Student: The target is a DUF2007 domain-containing protein from Cytophagia: MSNWNTVFKTNMPHQAEIVKDVLIDNNIEAVLLNQKDSSYHFGNLEVKVEQSNVIKALKIIGDLNF

The starting binder is a nanobody: EVQLVESGGGLVQAGGSLRLSCAASGFTVSSYLMYWYRQAPGKQRVVVASINSDGLIWYSNSVKGRFTISRDNAKNTVYLQMNSLKPEDTAVYYCARLSEDDGKYYEHWGQGTQVTVSS

Predicted structure:
Amino acid sequence: MSNWNTVFKTNMPHQAEIVKDVLIDNNIEAVLLNQKDSSYHFGNLEVKVEQSNVIKALKIIGDLNF
Amino acid sequence: EVQLVESGGGLVQAGGSLRLSCAASGFTVSSYLMYWYRQAPGKQRVVVASINSDGLIWYSNSVKGRFTISRDNAKNTVYLQMNSLKPEDTAVYYCARLSEDDGKYYEHWGQGTQVTVSS
């Protein structure tokens, strides 16, 4: 997964799932990673996409109006 | 006609700084998702920074904390301030605009400006 980039980060699980689902609905492969960093209790959730999809994903996420 | 003209590239030693400019015409930069990507020889282009119409900014992990994207709406210009430059930042840097029409995305980009960071 060498060219995958974080396009969304949240500590609210339902936001992360919404973002992932919307990206997949737009034919953008997306993975949801839980950063359970031992430094803090719940780590940040990250949604990642391939480099070629970064700009399209950012546009879609920006339109979600969280 | 949509036009993007990048400038400000050059040769700089590691640890140095450069400020890139992207002068836009034919559209208003504040109305679009604007971004910088870079391409090193033989590699795929990668997006390093973006700013959308609402002012929301994104950075790739490779440049976060070192690069700053901004815009000057009066000059219709987007900037990339690049600090703490590393040899790995050597690439042609392009400014781009993303448009959407009926669910399809279109890109416009400039000719690029060369950034070379010597060790």
């Amino acid at each position: 997964m060498s060219n995958w980039n974080t396009v969304f980060k949240t500590n609210m699980p339902h936001q992360a799932e919404i973002v992932k689902d919307v990206l997949i609905d737009n034919n953008i492969e997306a993975v949801l990673l839980n950063q359970k960093d031992s430094s803090y209790h719940f780590g940040n959730l990250e949604v990642k996409v391939e480099q070629s999809n970064v700009i399209k994903a950012l546009k879609i996420i920006g339109d979600l109006n969280f | 006609e949509v036009q993007l003209v990048e400038s400000g590239g050059g040769l700089v030693q590691a640890g140095g700084s450069l400020r890139l400019s992207c002068a836009a015409s034919g559209f208003t930069v504040s109305s679009y998702l604007m971004y910088w990507y870079r391409q090193a020889p033989g590699k795929q282009r990668v997006v390093v920074a973006s700013i959308n119409s609402d002012g929301l900014i994104w950075y790739s992990n490779s440049v976060k904390g070192r690069f700053t994207i901004s815009r000057d709406n009066a000059k219709n210009t987007v900037y990339l301030q690049m600090n703490s430059l590393k040899p790995e930042d050597t690439a042609v840097y392009y400014c781009a605009r993303l448009s959407e029409d009926d669910g399809k995305y279109y890109e416009h980009w400039g000719q690029g400006t060369q950034v070379t960071v010597s060790s």

Where do they meet?

Tutor: Mainly along a helical stretch of the target. All structures and binding effects here are predictions, not measurements. Numbering runs sequentially along each chain, without an antibody scheme.

The binder's Leu33 and Tyr35 in CDR1, with Leu98 and Tyr105 in CDR3, together cover target Ile55, Lys56 and Lys59. Framework Val46 and Val47 meet target Gln51 and Ile55. In CDR2, Trp58 rests on target Val54 and Leu58 and hydrogen-bonds to the backbone of Thr6, in a target strand. Our template, the best design so far, is initially this nanobody.

Student: How do p.Leu33Tyr and p.Tyr105Leu together change affinity for the target?

Tutor: They probably lower it greatly. Both original side chains lie against target Lys59, and the variant has no reliable binding pose. Crowding at 33 or losing the ring at 105 could be responsible.

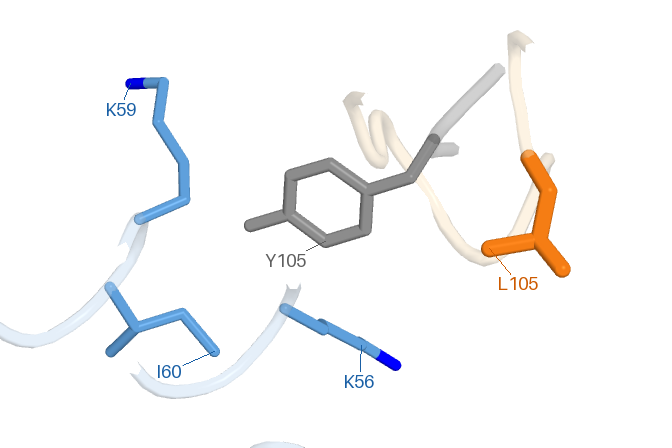
Binder p.Tyr105Leu overlaid on the template's pose near target Lys56, Lys59 and Ile60, with the old side chain gray, the new orange and target residues blue. In every panel, a dashed line is a polar contact in that particular model; the discussion ignores those that don't recur across predictions.

Student: Is p.Ser50Gly, in CDR2, harmful or helpful to the complex?

Tutor: Harmful, by prediction. Ser50 only grazes target Ile55 and Leu58, yet with glycine the binder's placement becomes uncertain. Extra backbone flexibility may unsettle CDR2.

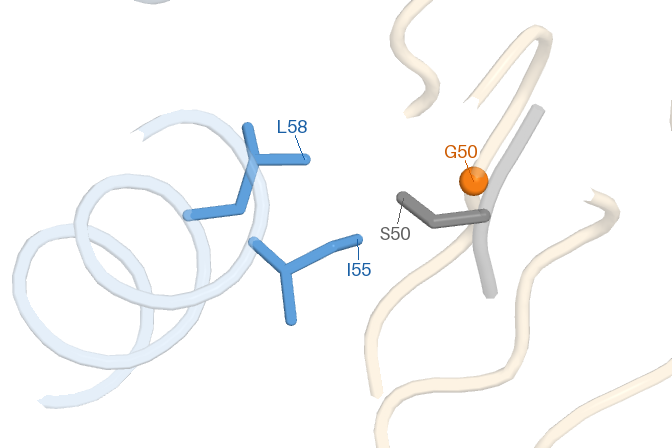
Binder p.Ser50Gly beside target Ile55 and Leu58.

Student: Are p.Ser53Lys and p.Tyr105Trp expected to increase affinity?

Tutor: Yes, an increase is expected, and this becomes the template. Trp105 keeps tyrosine's contacts with target Lys56 and Lys59 and also reaches Ile60. In CDR2, Ser53 has no stable partner, whereas Lys53 brushes target Asp63. A broader ring and a complementary charge could each contribute.

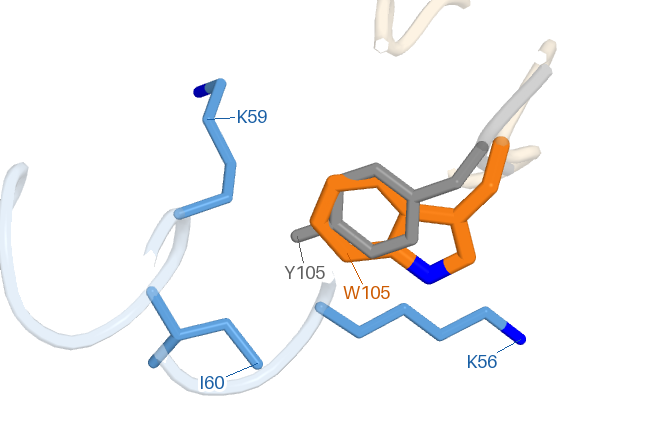
Binder p.Tyr105Trp beside target Lys56, Lys59 and Ile60.

Student: Would a design with p.Trp58Phe and p.Trp105Tyr be a stronger or weaker candidate?

Tutor: Much weaker, it seems, with no dependable pose. Tyr105 is accommodated in the starting complex, so suspicion falls on Phe58, whose side chain cannot hydrogen-bond to target Thr6.

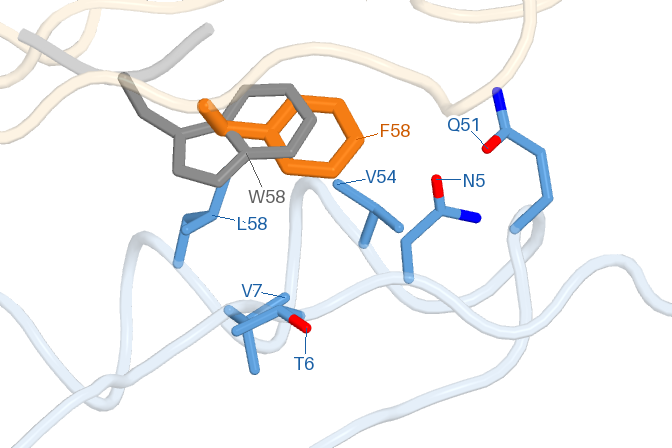
Binder p.Trp58Phe near target Thr6, Val54 and Leu58.

Student: How does p.Trp58Gln alone change affinity?

Tutor: It probably lowers it sharply, and no convincing complex emerges. Glutamine can donate a hydrogen bond, but presumably cannot replace the broad ring lying on target Val54 and Leu58.

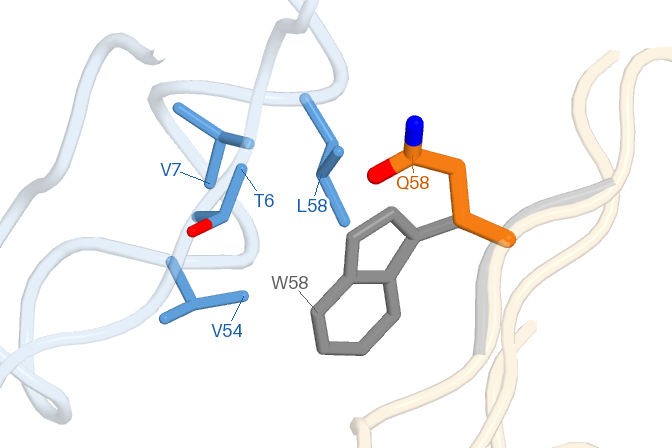
Binder p.Trp58Gln overlaid on the template's pose near target Thr6, Val54 and Leu58.

Student: Are p.Leu33Phe and p.Ser50Arg harmful or helpful?

Tutor: Very harmful, in the prediction. In the template, Leu33 touches target Ile55 and Lys59, and Ser50 sits by Ile55 and Leu58. The variant has no clear pose, perhaps because the larger side chains crowd this patch.

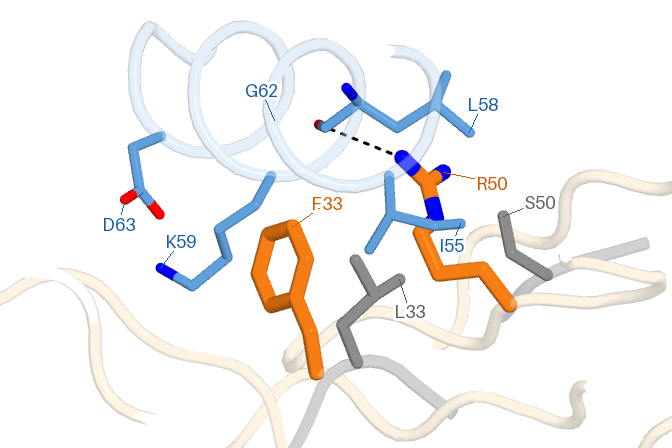
Binder p.Leu33Phe and p.Ser50Arg near target Ile55, Leu58 and Lys59.

Student: Should p.Leu33Asp with p.Lys53Val increase affinity?

Tutor: No; a large decrease is expected, and the binder cannot be placed reliably. Aspartate might seem to suit target Lys59, but it replaces a nonpolar contact with Ile55. Valine also removes the positive charge near target Asp63.

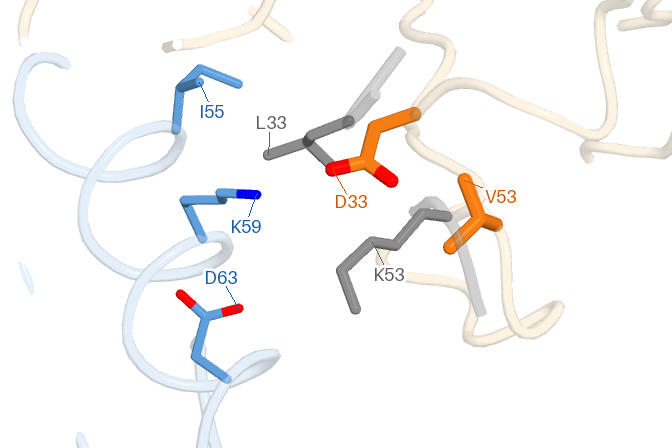
Binder p.Leu33Asp and p.Lys53Val with target Ile55, Lys59 and Asp63.

Student: Would p.Leu33Phe with p.Asp54Asn make a stronger or weaker candidate?

Tutor: Weaker, it seems. Phe33 adds target Leu58 to leucine's contacts, and Asn54 in CDR2 skims target Gly62 and Asn65, where aspartate has no lasting contact. Target Gln51 loses its packing with binder Val46 but gains a hydrogen bond to the backbone of binder Arg45. These contacts do not readily explain the decline.

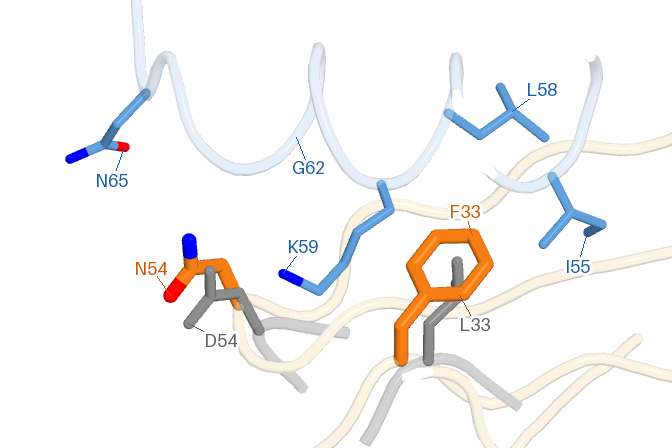
Binder p.Leu33Phe and p.Asp54Asn with target Ile55, Leu58, Lys59, Gly62 and Asn65.

Student: What do p.Tyr35Lys and p.Ser50Asp do to affinity?

Tutor: They probably reduce it severely, leaving the pose unresolved. Both original residues border target Ile55, and burying charges against such a hydrophobic side chain is likely to be costly.

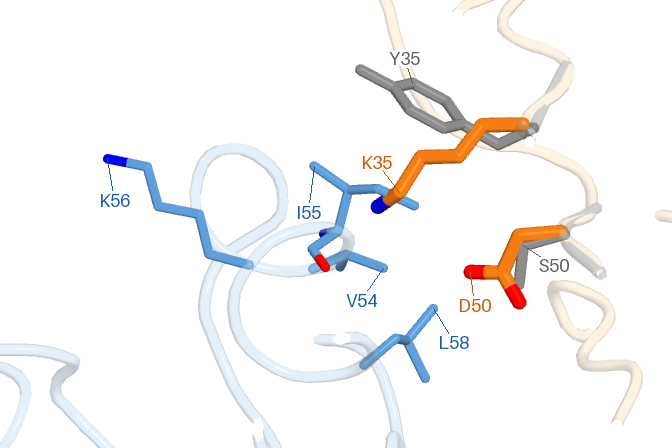
Binder p.Tyr35Lys and p.Ser50Asp overlaid on the template's pose near target Ile55 and Leu58.

Student: Do p.Asp54Ala and p.Trp105Phe help or harm the complex?

Tutor: They are predicted to harm it. Position 54 still has no steady partner, and Phe105 meets the same target residues as tryptophan: Lys56, Lys59 and Ile60. The smaller ring may cover them less fully, though alanine's effect cannot be separated out.

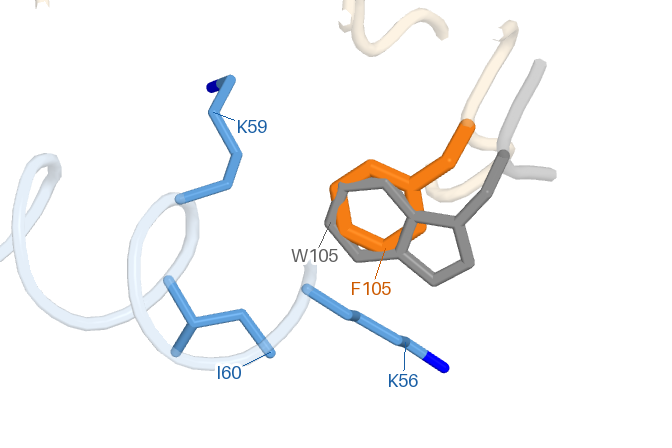
Binder p.Trp105Phe beside target Lys56, Lys59 and Ile60.

Student: Are p.Tyr35Ile and p.Leu98Glu expected to raise affinity?

Tutor: No; a steep fall is expected, with no trustworthy pose. Tyr35 and Leu98 both press against target Ile55, so losing a ring and introducing a charge plausibly spoils its nonpolar surroundings.

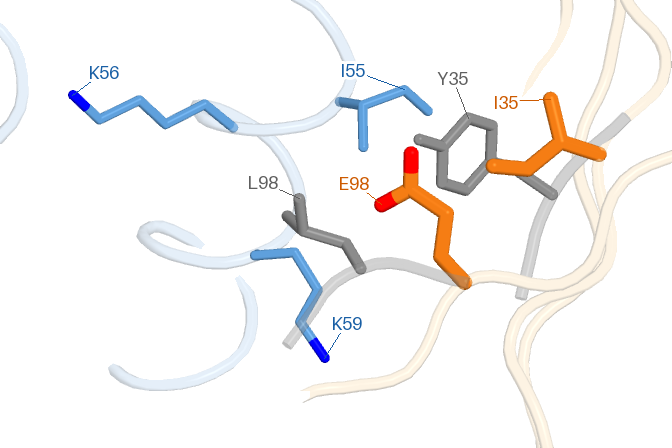
Binder p.Tyr35Ile and p.Leu98Glu with target Ile55, Lys56 and Lys59.

Student: Would p.Leu33Ile with p.Leu98Ile be stronger or weaker?

Tutor: Far weaker, it seems. Both leucines lie on target Ile55 and Lys59, while the isoleucine design finds no definite placement. Isoleucine is similarly hydrophobic but branches nearer the backbone, suggesting that shape matters at one or both positions.

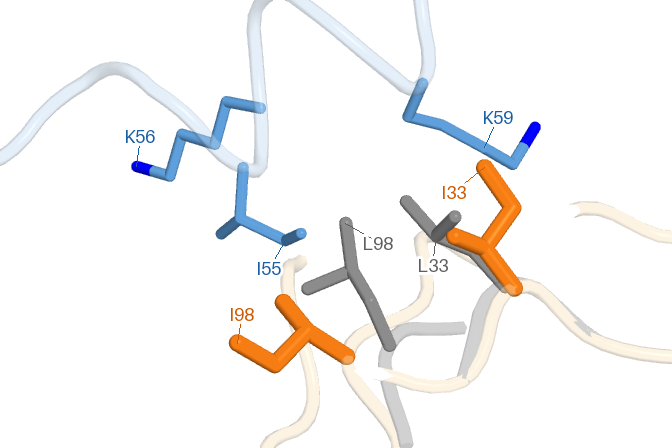
Binder p.Leu33Ile and p.Leu98Ile overlaid on the template's pose near target Ile55, Lys56 and Lys59.

Student: How do p.Asp54Asn and p.Leu56Ile, both in CDR2, change affinity?

Tutor: They probably raise it, and both join the template. Asn54 gains a light touch on target Gly62, while neither residue at binder position 56 steadily meets the target, so contacts explain little. The result hints that Phe33 is the liability in the earlier Asn54 design.

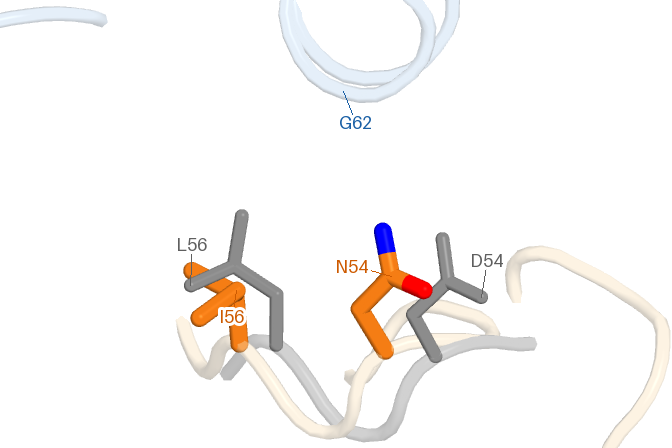
Binder p.Asp54Asn and p.Leu56Ile with target Gly62.

Student: Are p.Tyr35Phe and p.Trp58Tyr harmful or helpful?

Tutor: Very harmful, as modelled, with the pose left in doubt. Position 35 loses its hydroxyl near target Ile55. At 58, tyrosine may be unable to cover target Val54 and Leu58 while also bonding to Thr6.

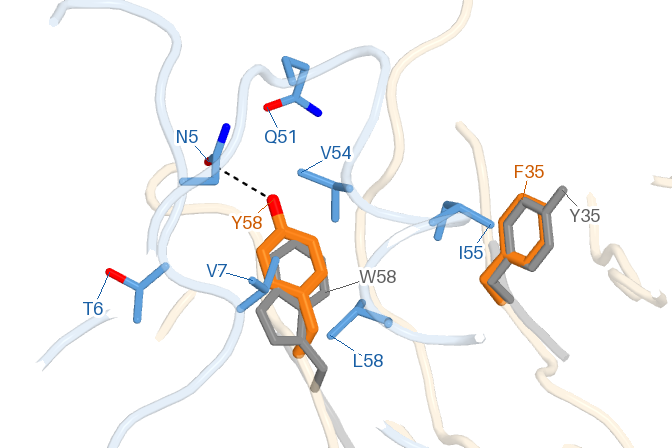
Binder p.Tyr35Phe and p.Trp58Tyr near target Thr6, Val54, Ile55 and Leu58.

Student: Is p.Ser99Thr, in CDR3, expected to increase affinity?

Tutor: Yes, a gain is expected, and the template takes this mutation. Like serine, threonine only brushes target Lys59, but elsewhere binder Trp58 picks up target Asn5. The added methyl may steady the loop and adjust how the binder sits.

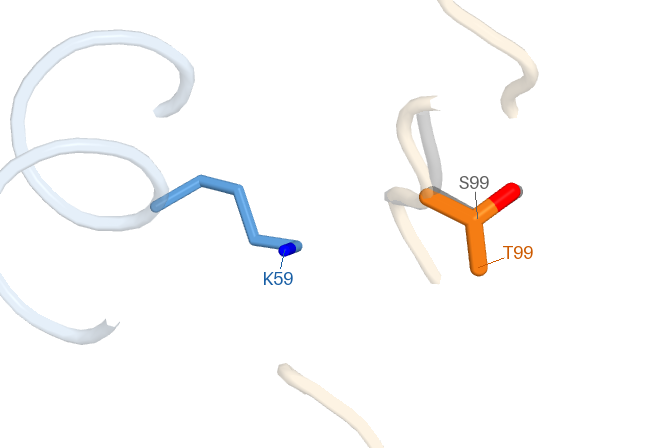
Binder p.Ser99Thr beside target Lys59.

Student: Would p.Trp58Phe with p.Thr99Gly be a stronger or weaker candidate?

Tutor: Much weaker, the prediction suggests, and without a settled pose. Phenylalanine gives up the side-chain donor for target Thr6, and glycine may loosen CDR3 near target Lys59.

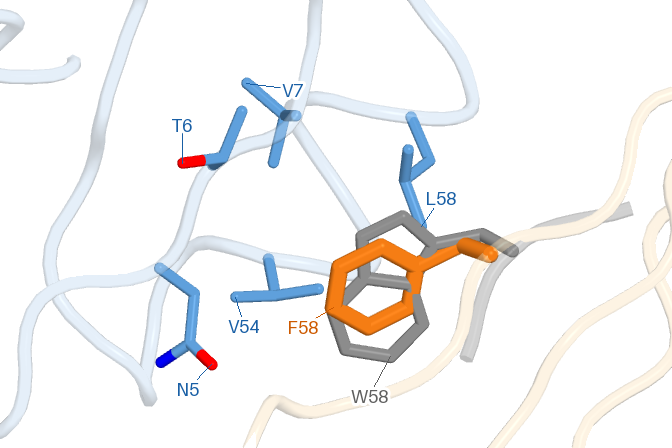
Binder p.Trp58Phe near target Asn5, Thr6, Val54 and Leu58.

Student: How do p.Leu33Val and p.Ser50Thr affect affinity?

Tutor: They probably lower it greatly. Val33 retains target Ile55 and Lys59, and Thr50 sits more firmly on Leu58 than serine does. Binder Asn52 gains packing and a backbone hydrogen bond with target Leu58, and binder Lys53 meets Gly62. However, binder Trp58 loses both its bond to target Thr6 and its contact with Leu58, which may outweigh those gains.

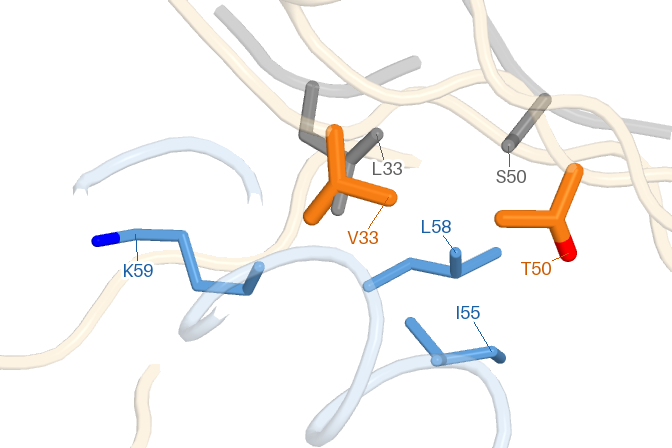
Binder p.Leu33Val and p.Ser50Thr with target Ile55, Leu58 and Lys59.

Student: Do p.Tyr35Phe and p.Trp58Phe help or harm?

Tutor: They are predicted to do great harm, and no reliable complex appears. Aromatic rings alone seem insufficient to preserve the contacts with target Ile55 and around Thr6. Since Phe35 comes only with a mutation at 58, its own cost is unknown.

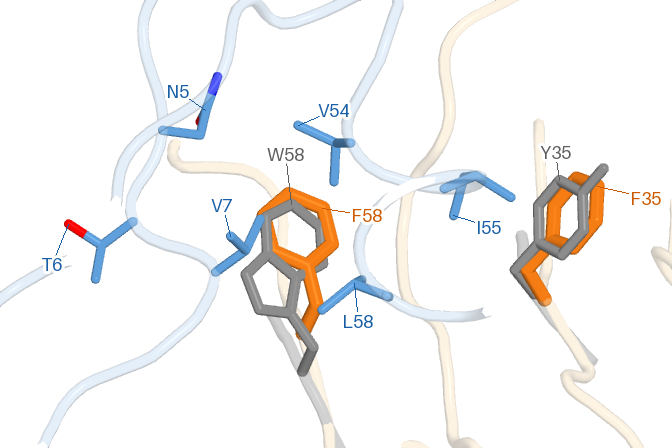
Binder p.Tyr35Phe and p.Trp58Phe near target Thr6, Val54, Ile55 and Leu58.

Student: Should p.Asn52Thr, in CDR2, increase affinity?

Tutor: No; a large decrease is expected. Both side chains merely graze target Gly62, so the contacts offer no explanation. Asparagine may support the loop's shape.

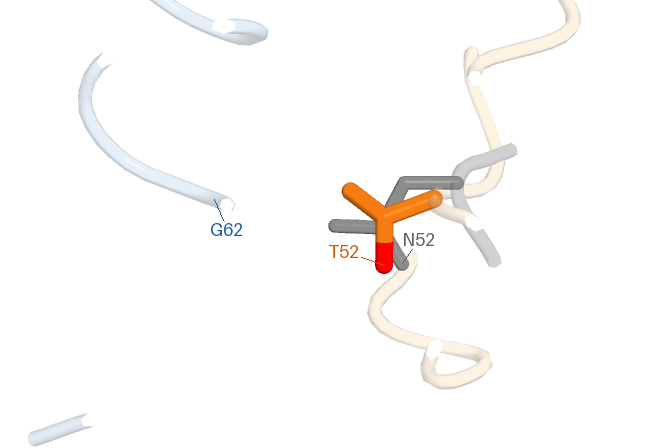
Binder p.Asn52Thr beside target Gly62.

Student: Which design is best overall?

Tutor: The one carrying p.Ser53Lys, p.Asp54Asn, p.Leu56Ile, p.Ser99Thr and p.Tyr105Trp: EVQLVESGGGLVQAGGSLRLSCAASGFTVSSYLMYWYRQAPGKQRVVVASINKNGIIWYSNSVKGRFTISRDNAKNTVYLQMNSLKPEDTAVYYCARLTEDDGKWYEHWGQGTQVTVSS

It is predicted to bind far better than the starting nanobody. Its interface is confidently modelled and includes a salt bridge from binder Lys53 to target Asp63.

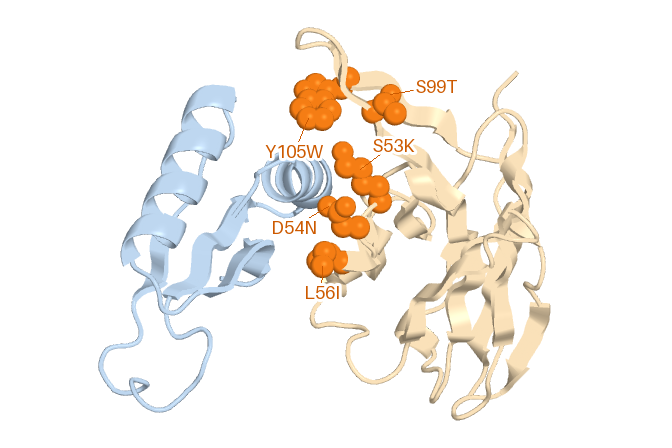
The final complex, with the target pale blue, the binder pale orange and side chains that differ from the start as orange spheres.

Student: What does this target want from a binder?

Tutor: The predictions favor closely fitted nonpolar packing along its helix. Binder Trp58 spans target Val54, Leu58 and the strand's Thr6 backbone, and every design replacing it fares much worse. Binder Leu33, Tyr35 and Leu98 surround target Ile55, with the framework valines alongside. Trp105 over target Lys56, Lys59 and Ile60 is favored together with Lys53 facing target Asp63.

Around that core, the predictions favor keeping the binder's Ser50 and Asn52, placing threonine at 99, and pairing Asn54 with Ile56. They argue against charges beside target Ile55, smaller rings at binder positions 58 and 105, and reshaping Leu33 or Leu98, although most of that evidence comes from paired mutations.